Mutating a nanobody against ribosomal protein uL29

The starting design is a nanobody modelled against the helices of uL29, a protein of the bacterial large ribosomal subunit. It meets them with all three CDR loops and part of its framework. All structures and binding effects described here are predicted by computation rather than measured.

Target sequence: MYANEIREMTVEEIEQKLEEAHQELFNLRFQTSIGQLKDYSRVKVVRQDVARLKTVAREKGQKL

Starting nanobody: QVQLQESGGGLVQPGGSLRLSCAASGFTGSIIYEYWVRQAPEKGLEWVSTIDASTGRGYYKDSVKGRFTVSRDNAKNTLYLQMNSLKPEDAAQYYCATEVREFGRDVMYRGQGTQVTVSS

The predicted pose of the binder on its target:
Amino acid sequence: MYANEIREMTVEEIEQKLEEAHQELFNLRFQTSIGQLKDYSRVKVVRQDVARLKTVAREKGQKL
Amino acid sequence: QVQLQESGGGLVQPGGSLRLSCAASGFTGSIIYEYWVRQAPEKGLEWVSTIDASTGRGYYKDSVKGRFTVSRDNAKNTLYLQMNSLKPEDAAQYYCATEVREFGRDVMYRGQGTQVTVSS
């Protein structure tokens, strides 16, 4: 997910995407803890999405 | 030795409130995220809430938004879950989990859990 796509979102949409990302990040971390995760690159992608969402939210005046 | 110790569970009537605590000690790295998760007999492990250690912001499963609040007391190194307007479907064993960055790796620790029972 690129920053220009996120800039088109409202703050409420960014918050919803962050909640989805944190749910996914927990699920990935749980799969790692039981040895079942096969796509470690997805963790990196989701973390990058969280960082971009937070950055754009801050540009819109929200600390998320 | 990393220790996570949950407390605050108990029996409550529908509509009631409980505050869960998770006291943490023994970490050698930086806390990234902290989680509340729960397990009911008829369901698998279910994500409830995340707090971002860098911002203090809480994120929630849809069914608990507006009813549950996650927070942290940095001085006590303790994670909290304030649960209001409890429903029978909230009954579960609740666990805290902490994701820590240690020596370039992310490690997850989980406590033993505390039981929440909701009955009329």
């Amino acid at each position: 997910m690129y920053a220009n796509e996120i800039r088109e979102m409202t703050v409420e949409e960014i918050e919803q995407k962050l909640e989805e990302a944190h749910q996914e990040l927990f699920n990935l971390r749980f799969q790692t803890s039981i040895g079942q995760l096969k796509d470690y690159s997805r963790v990196k992608v989701v973390r990058q999405d969280v960082a971009r969402l937070k950055t754009v939210a801050r540009e819109k005046g929200q600390k998320l | 030795q990393v220790q996570l110790q949950e407390s605050g569970g108990g029996l409550v009537q529908p509509g009631g409130s409980l505050r869960l605590s998770c006291a943490a000690s023994g970490f050698t790295g930086s806390i990234i995220y902290e989680y509340w998760v729960r397990q009911a007999p008829e369901k698998g492990l279910e994500w409830v809430s995340t707090i971002d250690a860098s911002t203090g912001r809480g994120y929630y499963k849809d069914s608990v938004k507006g009813r549950f609040t996650v927070s942290r007391d940095n001085a006590k190194n303790t994670l909290y879950l304030q649960m209001n307007s409890l429903k029978p479907e909230d009954a579960a064993q609740y666990y805290c989990a902490t994701e820590v960055r240690e020596f370039g790796r992310d490690v997850m620790y989980r406590g033993q859990g505390t039981q929440v029972t909701v009955s009329s």

Residues are numbered sequentially along each chain, not by an antibody scheme. The binder's Tyr35, Val37, Leu45 and Trp47 gather around target Phe26, while its Tyr33, Trp47, Thr50 and Tyr59 touch target His22. Salt bridges join binder Asp52 to target Lys54, Arg57 to Glu15, Lys65 to Glu19, Glu99 to Arg29 and Arg47, and Asp106 to Arg47. Each mutant is made from, and compared with, the best design so far.

The first mutant, Tyr33→Arg/Glu99→Thr, is predicted to impair binding. It has no reliable pose, so only the old contacts can be read. CDR1 gives up a ring lying against target His22 and Leu25, and CDR3 an acid paired with Arg29 and Arg47. Either loss could be responsible.

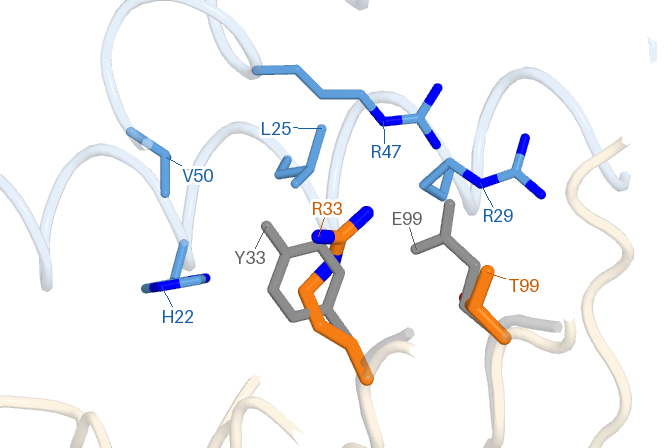
Tyr33→Arg/Glu99→Thr is laid onto the earlier pose, with old side chains gray, new ones orange, and target residues including His22, Leu25, Arg29 and Arg47 blue. Each close-up shows one of several predicted models, with close polar atoms joined by dashes; only those that persist from model to model count as bonds in the text.

Tyr59→Met, in CDR2, is computed to be strongly unfavorable. The tyrosine spans target Leu18, Glu19 and His22, and the mutant cannot be placed with confidence. A flexible chain is probably a poor substitute for a broad ring on this helix surface.

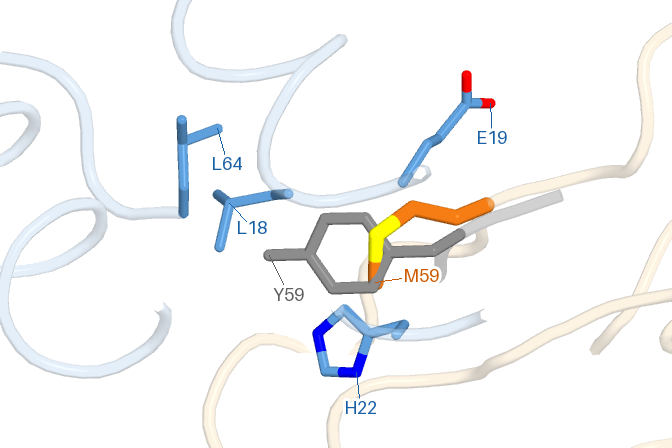
Tyr59→Met is shown with target Leu18, Glu19, His22 and Leu64.

Phe103→Arg, in CDR3, is predicted to leave binding about the same. Neither side chain keeps a hold on the target, which may explain the tolerance. Binder Met108 gains contact with target Phe26, but the mutation is not kept.

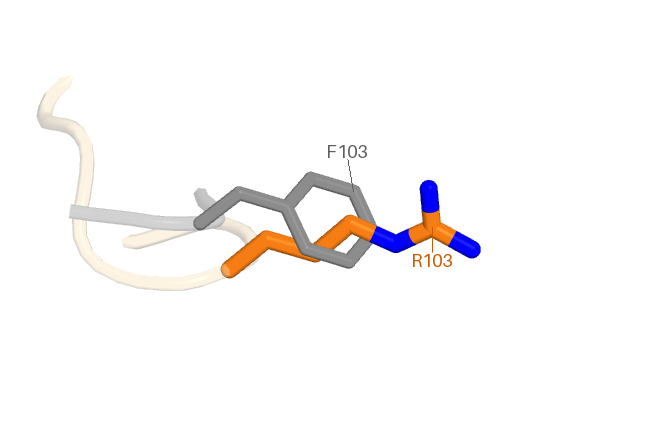
Phe103→Arg has no target residue near enough to draw.

Glu34→Ser/Arg57→His is predicted to improve binding greatly. In CDR2, His57 replaces the salt bridge to target Glu15 with a hydrogen bond and still rests on Leu64. Position 34, in CDR1, makes no lasting target contact before or after. Elsewhere, binder Ala97 and Met108 come against target Phe30, while packing of Trp47 on target His22 and of Glu99 on Arg29 is lost. The interface seems to resettle, but neither mutation can be credited alone. Both are carried forward.

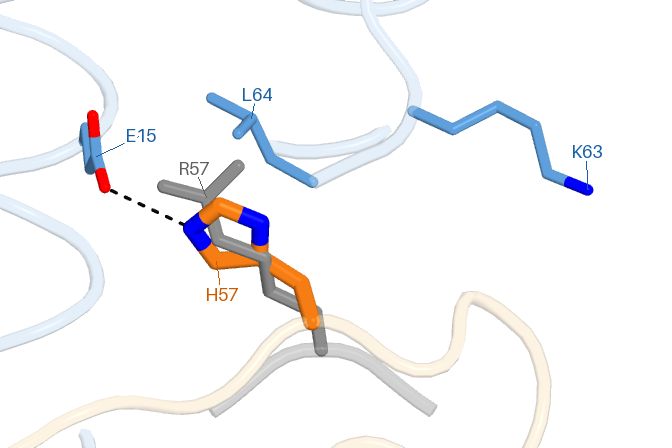
Arg57→His appears beside target Glu15, Lys63 and Leu64.

For Asp52→Trp, in CDR2, the computed effect is strongly unfavorable. No dependable pose emerges. Tryptophan cannot form the aspartate's salt bridge to target Lys54, and its bulk may also crowd the site.

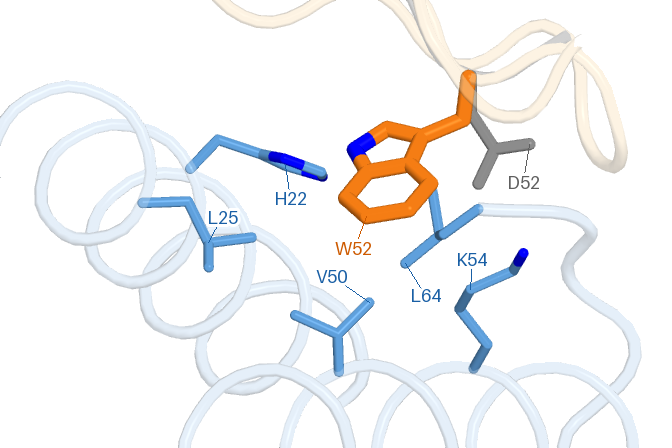
Asp52→Trp is superimposed on the earlier pose near target His22, Leu25 and Lys54.

Glu99→Asp is computed to be favorable. The glutamate bridges target Arg29 and Arg47, whereas aspartate, one methylene shorter, bridges only Arg29 but also packs against it. Binder Tyr33, Trp47 and Met108 pick up contacts with target Leu25, His22 and Phe26, respectively. The shorter acid may let the surfaces fit more closely, outweighing the lost bridge. Asp99 joins Ser34 and His57 in the best design so far.

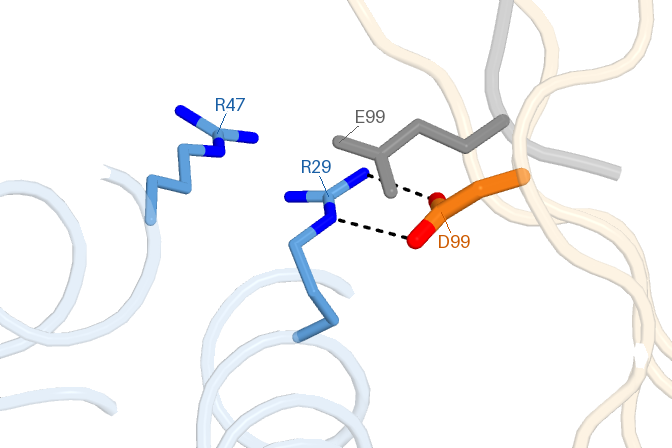
Glu99→Asp is drawn with target Arg29 and Arg47.

Thr50→Tyr/Thr55→Val is predicted to impair binding severely. These CDR2 threonines touch the target at different places, Thr50 at His22 and Thr55 at Lys63 and Leu64. Tyrosine may be too large beside His22, but the mutant's placement is uncertain and the two effects cannot be separated.

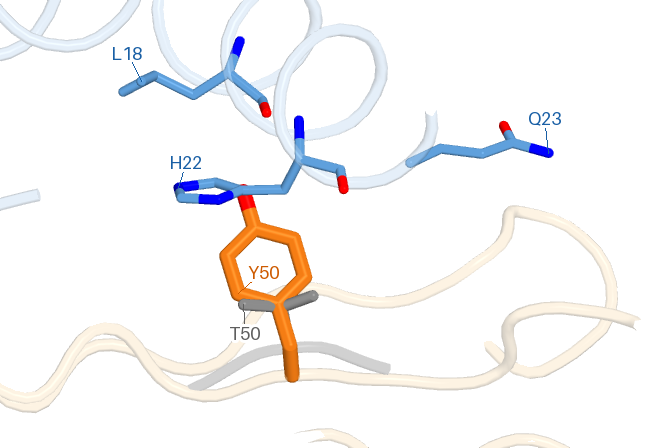
Thr50→Tyr is overlaid on the earlier pose with target Leu18, His22 and Gln23.

Ala53→Val/Asp99→Glu is computed to be unfavorable. Position 53, in CDR2, has no persistent target contact with either side chain. Glu99 recovers the bridge to target Arg47 but stops packing on Arg29, and binder Tyr33, Tyr35 and Trp47 lose contact with target Leu25, Phe26 and His22. This largely mirrors Glu99→Asp, though the valine may contribute.

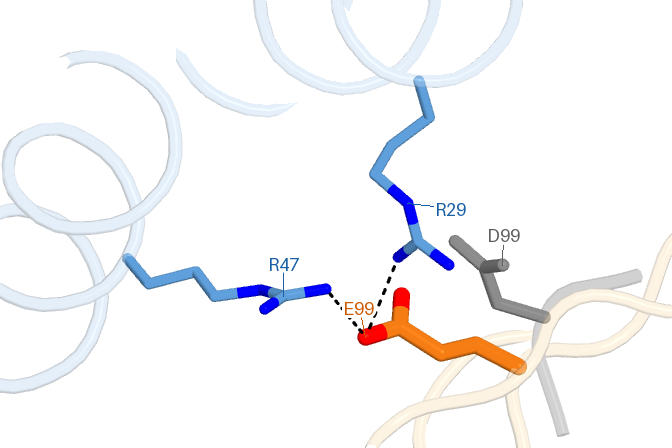
Asp99→Glu is shown next to target Arg29 and Arg47.

Together, Tyr35→His/Tyr59→Arg are predicted to impair binding greatly. More polar side chains replace the rings on target Phe26 and on Leu18, Glu19 and His22, and the resulting pose is unreliable. The methionine mutant makes position 59 a likely cause, leaving the role of His35 open.

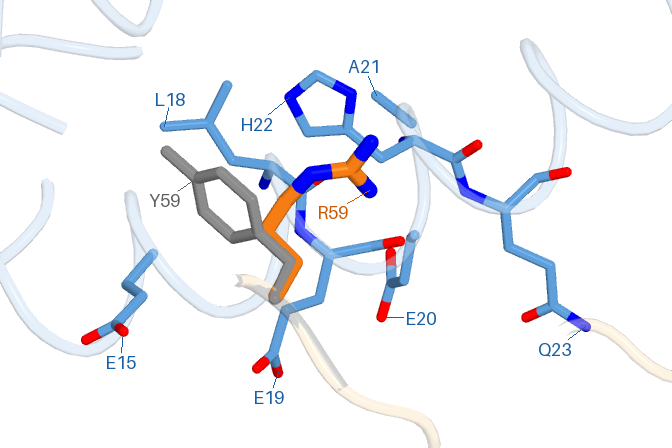
Tyr59→Arg is laid onto the earlier pose among target residues including Leu18, Glu19 and His22.

Thr50→Asn/Asp106→Glu is computed to be unfavorable. Asn50 adds a hydrogen bond to target His22, and Glu106, in CDR3, keeps the aspartate's interactions while adding a salt bridge to Arg29. However, binder Trp47 leaves target His22, and Met108 leaves Ser33. Polar groups must shed water to pair up, so the new bonds may not repay the lost packing.

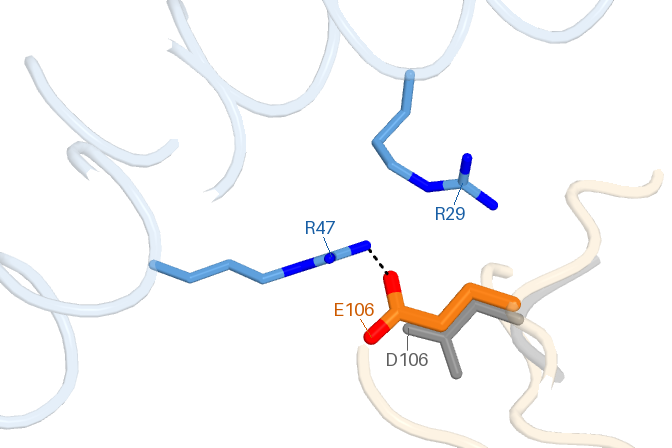
Asp106→Glu appears with target Arg29 and Arg47.

Asp52→Gln is predicted to impair binding. The salt bridge to target Lys54 becomes a hydrogen bond from a neutral amide. Binder Trp47 gains contact with target Glu19, but Thr55 comes away from Lys63 and Leu64, and His57 loses its bond to Glu15. The short, charged aspartate appears to anchor the neighboring stretch of CDR2.

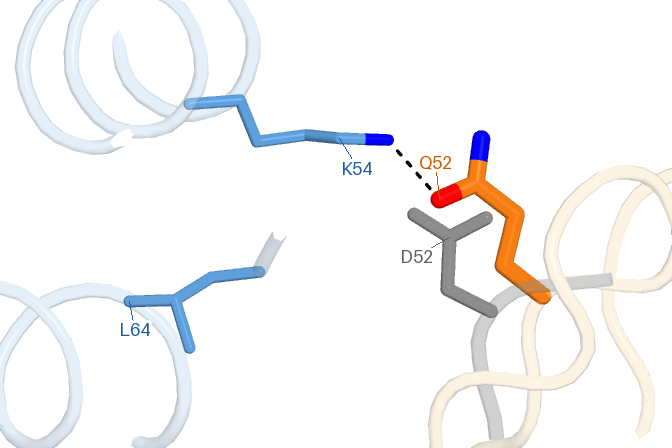
Asp52→Gln is drawn beside target Lys54 and Leu64.

The computed effect of Thr50→Ser/Ser54→Tyr is unfavorable. Ser50 stays against target His22 and adds a hydrogen bond to it. Tyr54 gives up the serine's hydrogen bond to target Lys54 and only grazes Lys63, while binder Met108 parts from target Ser33. A looser hold on Lys54 is a plausible cause, although it is not isolated here.

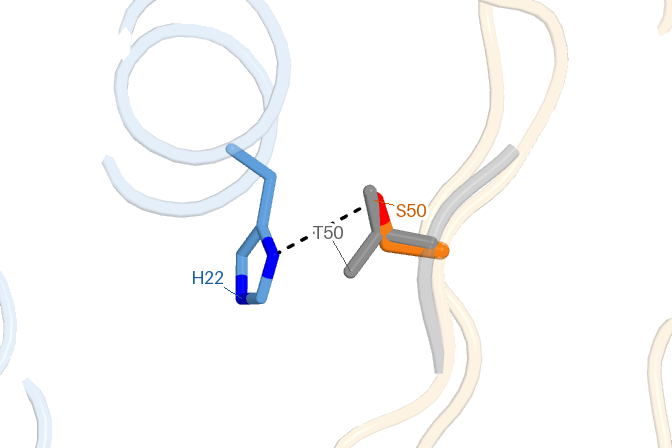
Thr50→Ser is shown with target His22.

Tyr59→Asn is predicted to impair binding sharply. Asparagine still reaches target His22 but not Leu18 or Glu19. The backbone hydrogen bond between binder Tyr60 and target Glu19 also disappears, as does the contact of Met108 with target Ser33. The tyrosine thus seems both to cover the helix and to position its neighbor.

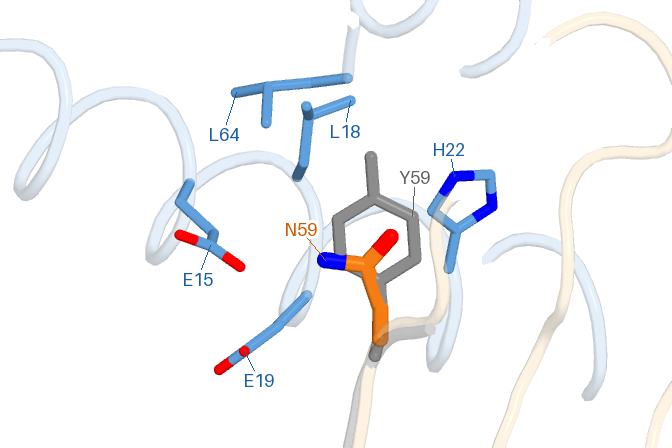
Tyr59→Asn is seen among target residues including Leu18, Glu19 and His22.

Thr50→Asp/Asp99→Thr is computed to be highly unfavorable. The mutant yields no trustworthy pose. It introduces a charge where threonine lay against target His22 and removes the charge that paired with Arg29, and either could be costly.

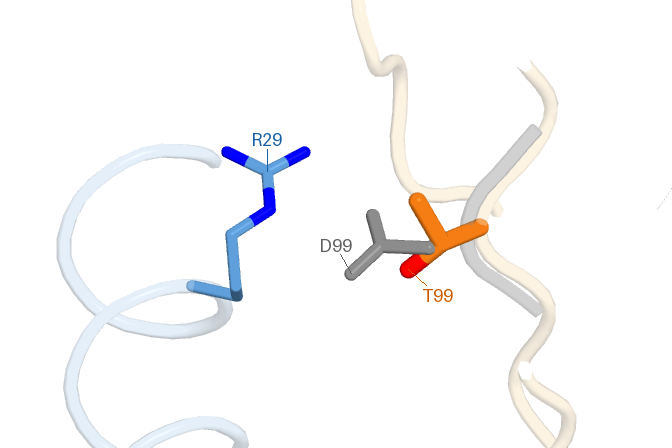
Asp99→Thr is superimposed on the earlier pose beside target Arg29.

Tyr33→Leu/Tyr59→Ala is predicted to impair binding greatly. Both smaller residues still touch target His22, and Ala59 also touches Glu19, but Leu33 misses Leu25 and Ala59 misses Leu18. The hydrogen bonds of binder His57 and Tyr60 to target Glu15 and Glu19 are lost too. Uncovering the target's leucines probably sacrifices hydrophobic burial.

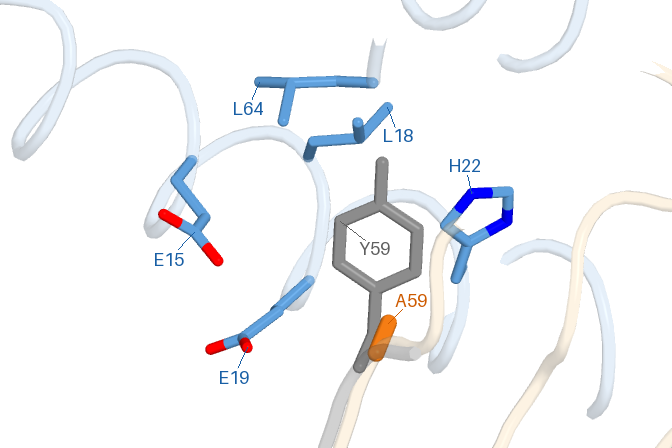
Tyr59→Ala is drawn with target Glu15, Leu18, Glu19, His22 and Leu64.

The pair Asp52→Gln/Asp99→Glu is computed to be strongly unfavorable. It alters the partners of target Lys54 and Arg29 at once, and its pose is too uncertain to give new contacts. Each replacement has already fared worse than aspartate in a single comparison, so their costs probably accumulate.

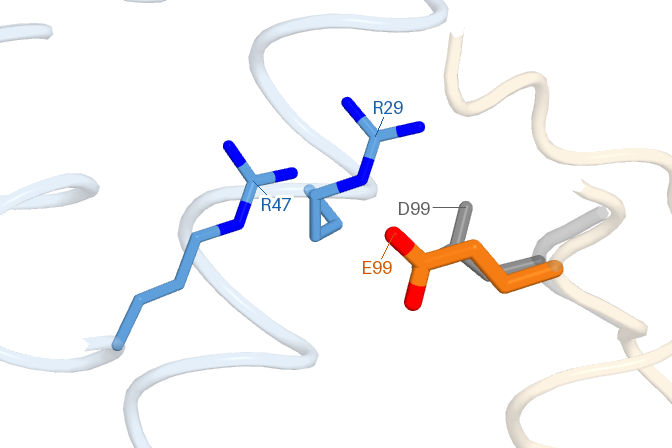
Asp99→Glu is overlaid on the earlier pose near target Arg29 and Arg47.

Gly58→Lys, in CDR2, is predicted to impair binding severely. Glycine only brushes target Glu15, and lysine finds no stable partner. Binder Trp47 and Met108 lose contact with target His22 and Ser33. These changes hardly explain so large an effect; the loop may need a backbone shape that glycine adopts more readily.

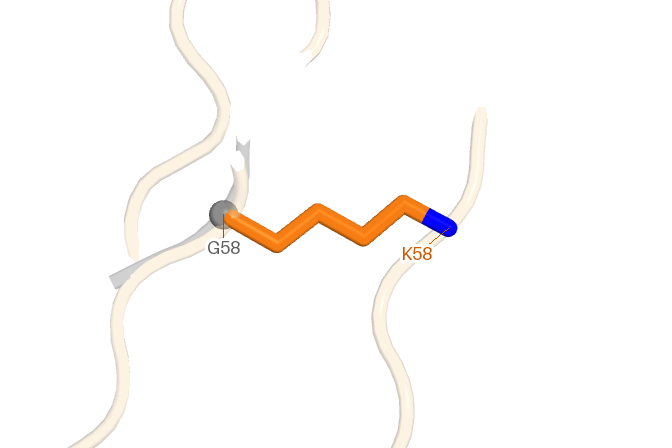
Gly58→Lys is shown with no target residue in drawing range.

His57→Tyr is computed to be roughly neutral. Tyrosine lies against target Glu15 instead of hydrogen bonding to it, and keeps the contact with Leu64. Ring packing can apparently stand in for that bond. Histidine is retained.

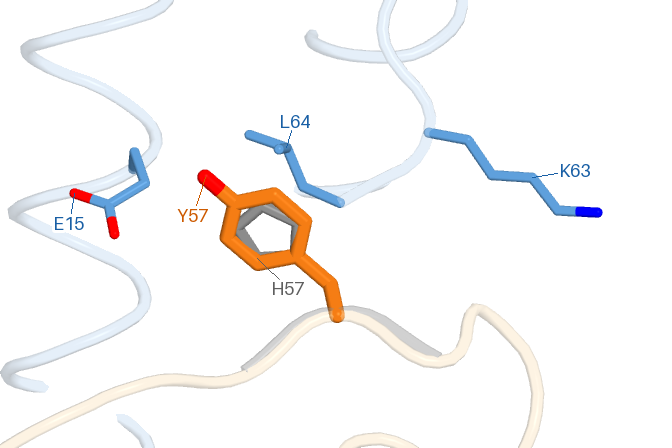
His57→Tyr appears with target Glu15, Lys63 and Leu64.

The best design overall carries Glu34→Ser/Arg57→His/Glu99→Asp. Its interface is modelled with confidence, and the combination is predicted to improve binding greatly over the start.

Final nanobody: QVQLQESGGGLVQPGGSLRLSCAASGFTGSIIYSYWVRQAPEKGLEWVSTIDASTGHGYYKDSVKGRFTVSRDNAKNTLYLQMNSLKPEDAAQYYCATDVREFGRDVMYRGQGTQVTVSS

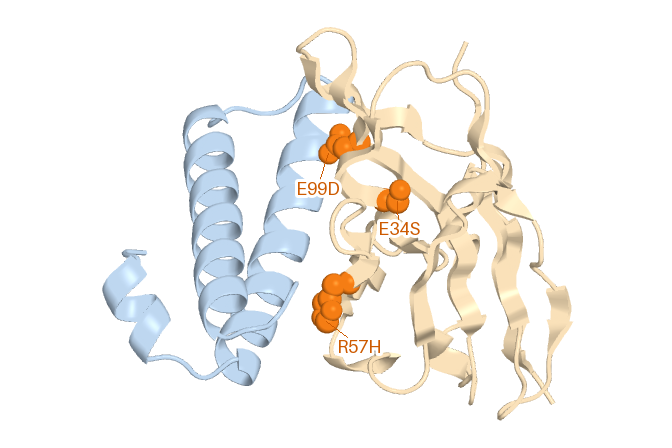
The final complex shows the target in pale blue and the binder in pale orange, with side chains that differ from the start as orange spheres.

Against this target, the predictions favor aromatic and hydrophobic cover over the helix running from Leu18 to Phe30. Binder Tyr59 has the clearest support, since every mutant that replaces it fares far worse. The binder's Tyr33 and Trp47 meet target His22, while Tyr35, Val37, Leu45 and Met108 enclose target Phe26, though none of these is tested singly.

Around that surface, the predictions favor short acids, with binder Asp52 facing target Lys54 and Asp99 facing Arg29. They also favor glycine at binder position 58, and Ser34 together with histidine or tyrosine at 57, while position 103 accepts either phenylalanine or arginine. Thr50 is best kept, although it is only ever changed alongside another residue. The changes to avoid are removing the ring at 59, neutralizing 52, lengthening the acid at 99, putting lysine at 58, and adding salt bridges or hydrogen bonds at the expense of packing.